# Side-chain requirements of a minibinder against a DUF1311 domain-containing protein

The target is a DUF1311 domain-containing protein from *Pontixanthobacter luteolus*. Its binding site is a helical surface on which aliphatic and aromatic side chains lie among charged ones.

Target sequence: MLISSILLSLSTPEHPDTLNCAEIVDDDLATMCARDRLTESSAALKSEYVKMLELMNRIDEDGQPVGFVSDITATEEFGRAHGNWLNYRDFHCYFEGRLSKGALRIPSTILLCRARMNWEKTDQFRDYQIMARDHK

Starting minibinder, 66 residues: NLVQDIIEQALAENAGESLEYIESKALEKLKATAKEEGLSQEEYDEAKVGIQEIMIPLIDKEFWNN

The binder initially meets the site mainly through its third helix, with a salt bridge from Glu23 in helix 2 to target Arg35. Each variant is built on, and compared with, the best design so far, called the incumbent. All structures and outcomes here are computed predictions, plausible but unverified by measurement.

## 1. D45I and E53W

Relative to the starting design, the pair D45I and E53W is likely to be highly detrimental to binding. In the incumbent's helix 3, Asp45 rests against target Leu104, while Glu53 contacts Ile106 and has a backbone hydrogen bond with Tyr94. The variant cannot be placed reliably on the target, so its contacts offer no explanation.

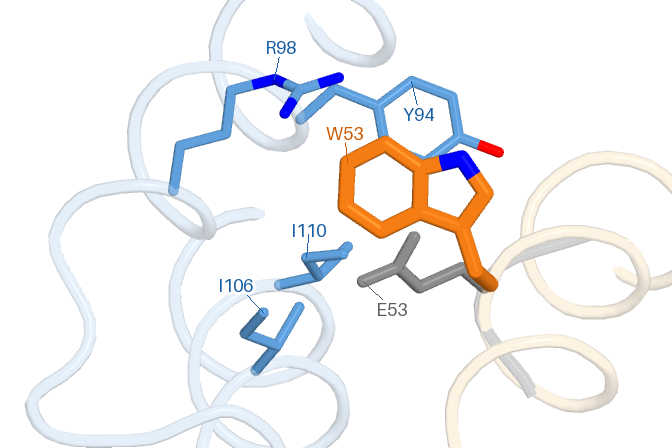
E53W near target Tyr94, Arg98, Ile106 and Ile110, with the old side chain gray, the new one orange and target residues blue. Each close-up shows one of several predicted models, with close polar atoms joined by dashes; the text counts only contacts that most of the models share.

## 2. M55F and D60E

Introducing M55F and D60E into helix 3 increases the binder's predicted affinity. Position 55 makes no lasting target contact with either side chain. Asp60 forms salt bridges with target Arg89 and Arg114 but lies near the like-charged Asp90. Glu60 keeps those bridges, reaches Leu38 and Ser42, and hydrogen-bonds to Ser42 and Asn118. Its extra methylene plausibly explains the gain, although the swaps are not tested separately. Both are carried forward.

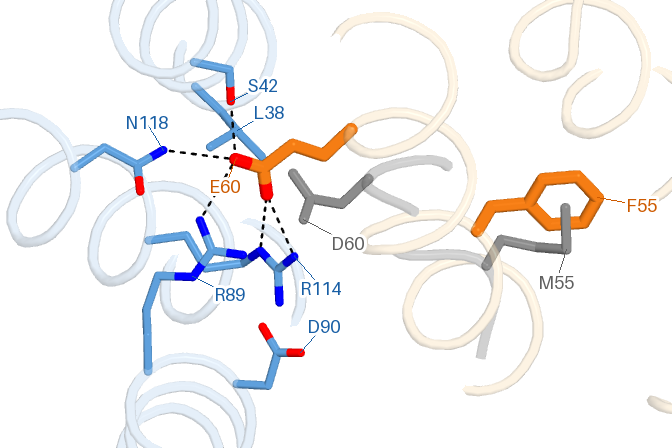
D60E and M55F, with target Leu38, Ser42, Arg89, Asp90, Arg114 and Asn118.

## 3. P57D

P57D greatly improves predicted binding. Pro57, in helix 3, only grazes target Tyr94 and Arg114, whereas Asp57 packs against Tyr94, hydrogen-bonds to it and forms a salt bridge with Arg114. These interactions appear to outweigh the proximity of target Asp90 and some lost packing by binder Glu53 and Ile56. Removing a proline may also steady the helix. This variant becomes the incumbent.

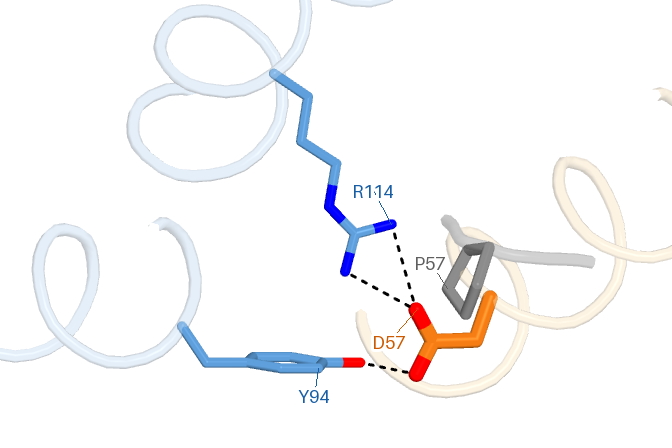
P57D beside target Tyr94 and Arg114.

## 4. T33I

Predicted affinity for the T33I variant stays about the same. Neither threonine nor isoleucine at this helix 2 position is in steady contact with the target, which probably explains the indifference. The incumbent is retained.

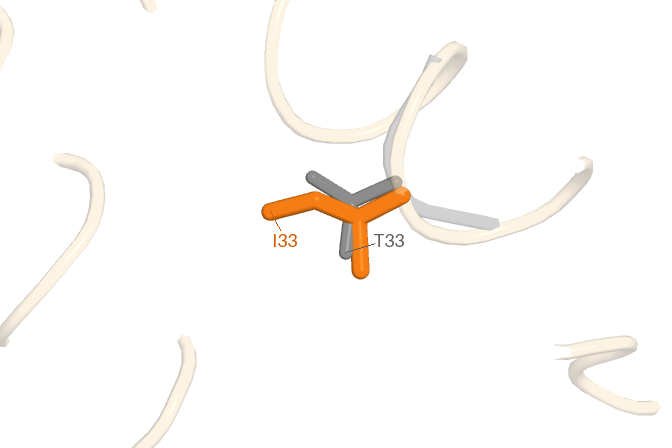
T33I, with no target residue near enough to be drawn.

## 5. E60Q and W64M

In the modelled complex, the variant with E60Q and W64M binds far less favorably than the incumbent. Neutral Gln60 exchanges the salt bridges with target Arg89 and Arg114 for a hydrogen bond to Arg114. Near the end of helix 3, Trp64 lies against target Leu45, Lys46, Tyr49, His82 and Leu86, whereas Met64 merely brushes Leu86 and Arg89. Lost charge pairing and lost aromatic packing could both contribute.

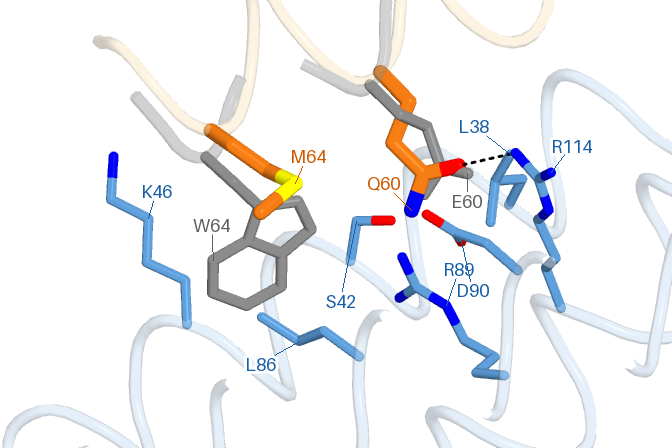
E60Q and W64M, with target Leu38, Lys46, Leu86, Arg89 and Arg114.

## 6. K48H and I56F

The variant carrying K48H and I56F is predicted to engage the target less strongly than the incumbent. In helix 3, Lys48 forms a salt bridge with target Asp28, which the shorter, mostly neutral histidine loses. Phe56 preserves the contacts of Ile56 with target Pro107 and Leu111 and adds Arg35. The missing bridge is a reasonable explanation, though a cost from the bulkier ring cannot be excluded.

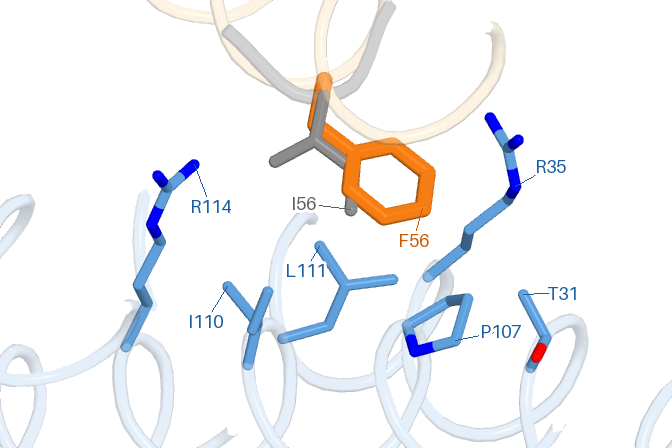
I56F among target Arg35, Pro107, Ile110 and Leu111.

## 7. E23D and F63S

Together, E23D and F63S are likely to be very harmful to binding. In the incumbent, Glu23 pairs with target Arg35, and Phe63, late in helix 3, lies against Ser42 and Lys46. No dependable arrangement of the complex emerges for the variant. Shortening the acid and removing the ring might each disturb an anchor, but this is inferred from the old contacts alone.

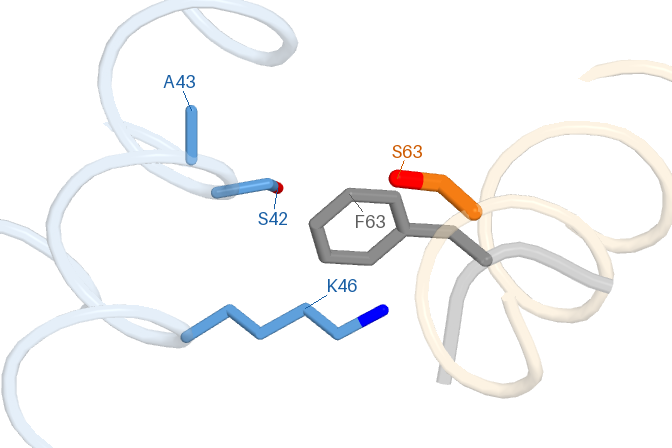
F63S beside target Ser42, Ala43 and Lys46.

## 8. K48R and Q52N

Introducing K48R and Q52N into helix 3 decreases computed affinity. Arg48 retains the salt bridge to target Asp28, and Asn52 touches target Pro107 as Gln52 does. Both swaps are chemically conservative, and the contacts do not account for the decline.

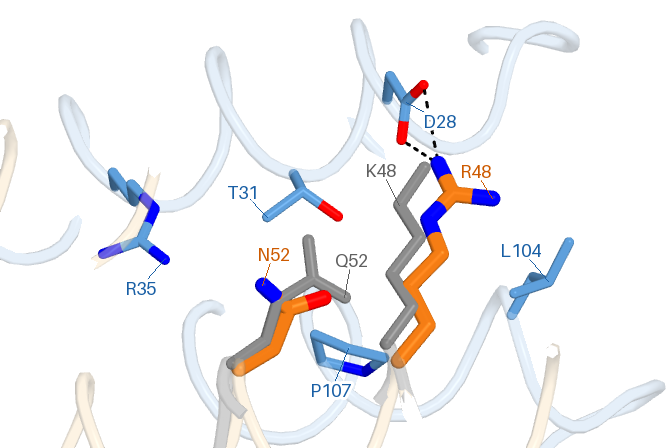
Q52N and K48R, with target Asp28, Thr31, Arg35, Leu104 and Pro107.

## 9. E23W and D45R

E23W with D45R sharply weakens predicted binding. Tryptophan removes the charge that pairs Glu23 with target Arg35, and arginine puts a long cation where Asp45 meets target Leu104. Either could be costly, but the variant's position on the target is too uncertain to assign new contacts.

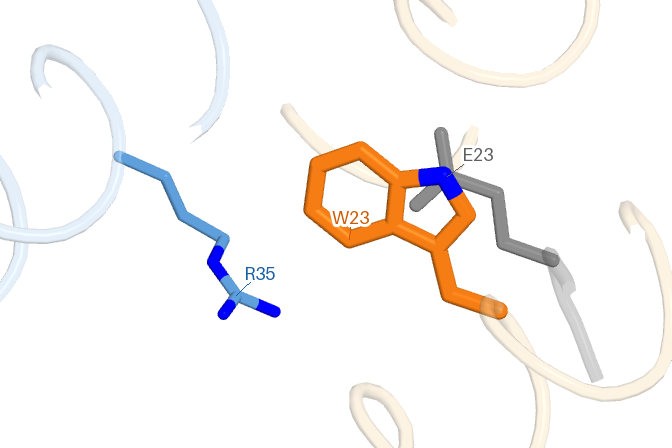
E23W beside target Arg35.

## 10. F63A

Predicted affinity for the F63A variant falls steeply. Binder Phe63 packs against target Ser42 and Lys46 and has a backbone hydrogen bond with the latter, whereas Ala63 scarcely reaches Lys46. The neighboring Trp64 takes over the hydrogen bond but loses contact with target Leu45. This isolated swap suggests that the phenyl ring supplies important packing and may help seat the tryptophan.

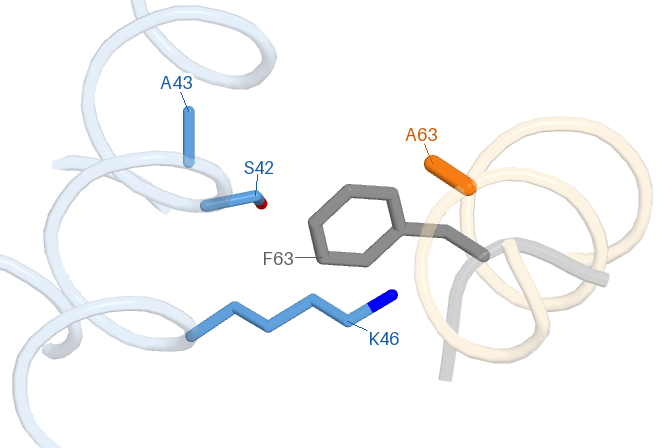
F63A beside target Ser42, Ala43 and Lys46.

## 11. F63W

As modelled, the F63W variant binds much less favorably than the incumbent. Trp63 keeps the contact with target Ser42 and the backbone hydrogen bond with Lys46, but its packing shifts from Lys46 to Ala43. Aromatic character alone therefore seems insufficient, and the size and shape of the ring probably matter.

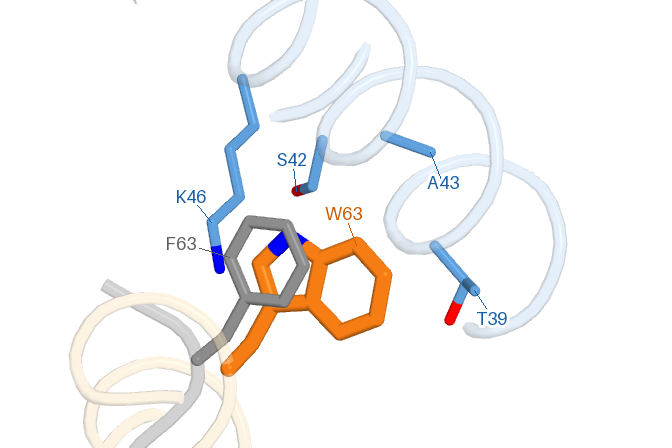
F63W with target Thr39, Ser42, Ala43 and Lys46.

## 12. E53L and F63M

The variant with E53L and F63M is expected to engage the target far less strongly than the incumbent. Binder Glu53 now contacts target Tyr94 and Ile110, with a backbone hydrogen bond to Tyr94 and a salt bridge to Arg98. Leu53 loses the polar interactions and lies against Tyr94, Ile106 and Pro107. Met63 keeps target Ser42 and the backbone bond to Lys46 but no longer packs against that lysine. The parallel with F63W implicates position 63, without clearing Leu53.

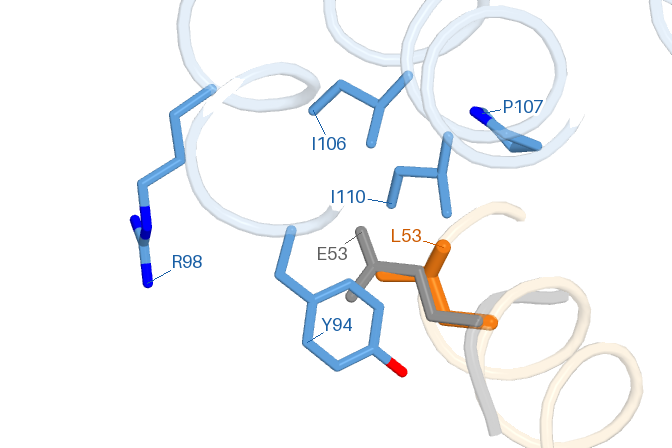
E53L among target Tyr94, Arg98, Ile106, Pro107 and Ile110.

## 13. W64F

Relative to the incumbent, W64F is likely to be strongly detrimental to binding. Phe64 touches target Ser42 in place of the whole surface formed by Leu45, Lys46, Tyr49, His82 and Leu86. Like methionine, the smaller ring apparently cannot span the area that the indole covers.

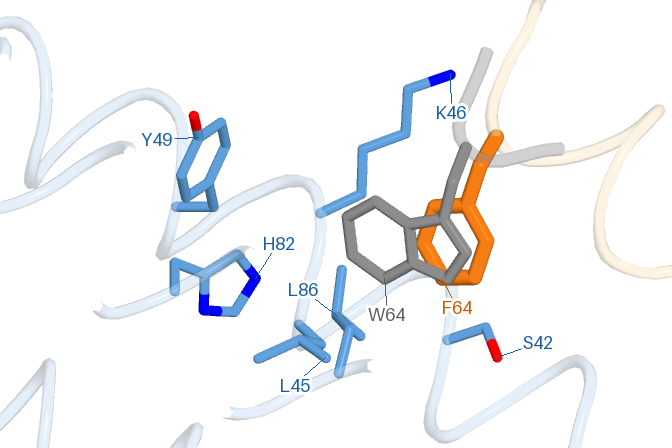
W64F with target Ser42, Leu45, Lys46, Tyr49, His82 and Leu86.

## 14. D45N and E53V

Introducing D45N and E53V raises predicted affinity. Asn45 rests against target Leu104 just as aspartate does. Val53 keeps the contact with target Ile110 but gives up those with Tyr94 and Arg98, so the contacts do not readily explain the gain. Uncharged side chains may better suit this largely nonpolar stretch of the target, though neither swap can be credited alone. Both pass into the new incumbent.

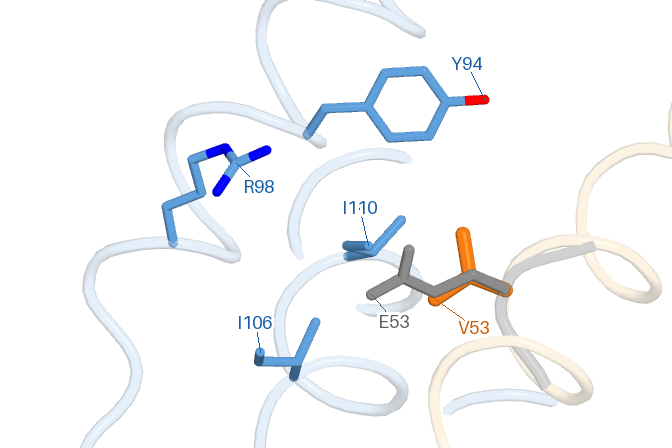
E53V near target Tyr94, Arg98, Ile106 and Ile110.

## 15. S18D and W64F

Predicted affinity for the variant combining S18D and W64F drops markedly. Binder position 18 lies in a loop and has no persistent target contact before or after. Phe64 again trades the tryptophan's broad packing for target Ser42, and binder Glu60 loses touch with Leu38. Given its effect in isolation, W64F is the probable cause.

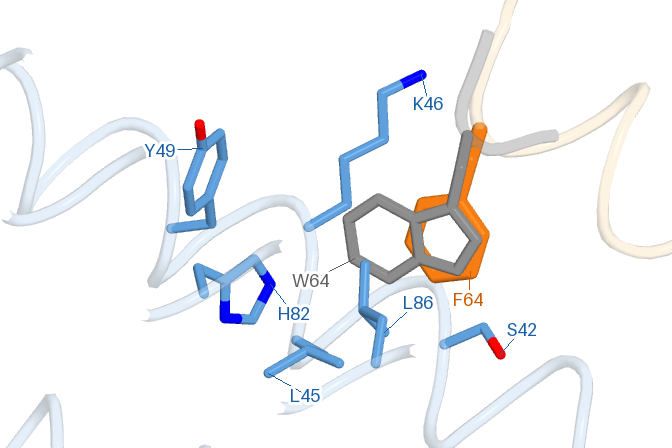
W64F amid target Ser42, Leu45, Lys46, Tyr49, His82 and Leu86.

## 16. D57L and F63I

D57L with F63I greatly weakens modelled binding. Leucine cannot reproduce the hydrogen bond and salt bridge that Asp57 makes with target Tyr94 and Arg114, and isoleucine lacks the ring that lies against Ser42 and Lys46. Both losses may matter, but the variant yields no trustworthy bound structure in which to examine them.

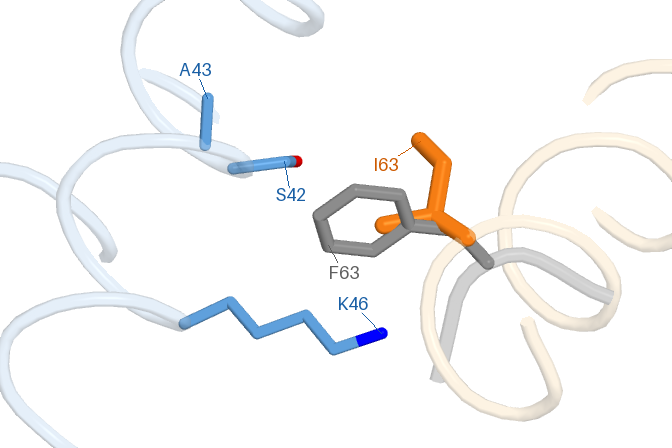
F63I beside target Ser42, Ala43 and Lys46.

## The resulting design and the target's preferences

The best design is variant 14, which carries D45N, E53V, M55F, P57D and D60E. Its interface is confidently modelled, and it is predicted to bind far better than the starting design.

Final sequence: NLVQDIIEQALAENAGESLEYIESKALEKLKATAKEEGLSQEEYNEAKVGIQVIFIDLIEKEFWNN

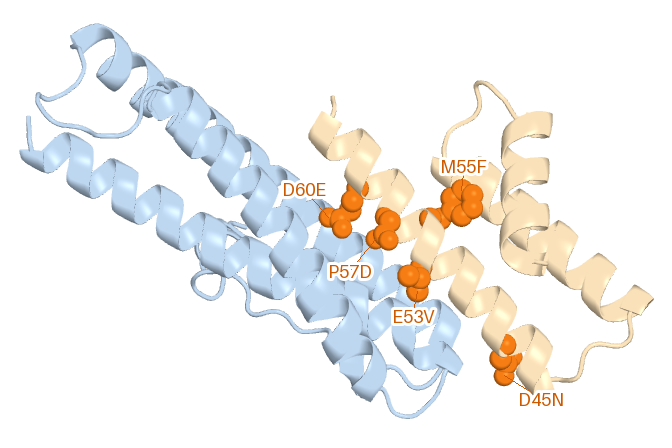
The whole final complex, with the target pale blue, the binder pale orange and side chains that differ from the start as orange spheres.

The predictions favor an interface carried by binder helix 3, with closely fitted aromatic residues near its end: Phe63 against target Ser42 and Lys46, and Trp64 across Leu45, Lys46, Tyr49, His82 and Leu86. Just before these, they favor acids facing the target's arginines, with Asp57 engaging Arg114 and Tyr94, and Glu60 reaching Arg89 and Arg114, despite the nearby Asp90. The evidence is clearest at positions 57, 63 and 64, where swaps are tested alone.

Earlier in the helix, the favored design presents uncharged Asn45, Val49, Gln52, Val53 and Ile56 to the target's nonpolar residues between Ala103 and Leu111. Binder Lys48 and Glu23 add salt bridges to target Asp28 and Arg35, respectively. These preferences are less certain, resting on paired swaps or, for Val49, on contacts alone.

The predictions argue against proline at 57, against either shrinking or enlarging Phe63, and against a smaller side chain at 64. More tentatively, they also disfavor removing the charges at binder positions 23, 48, 57 and 60.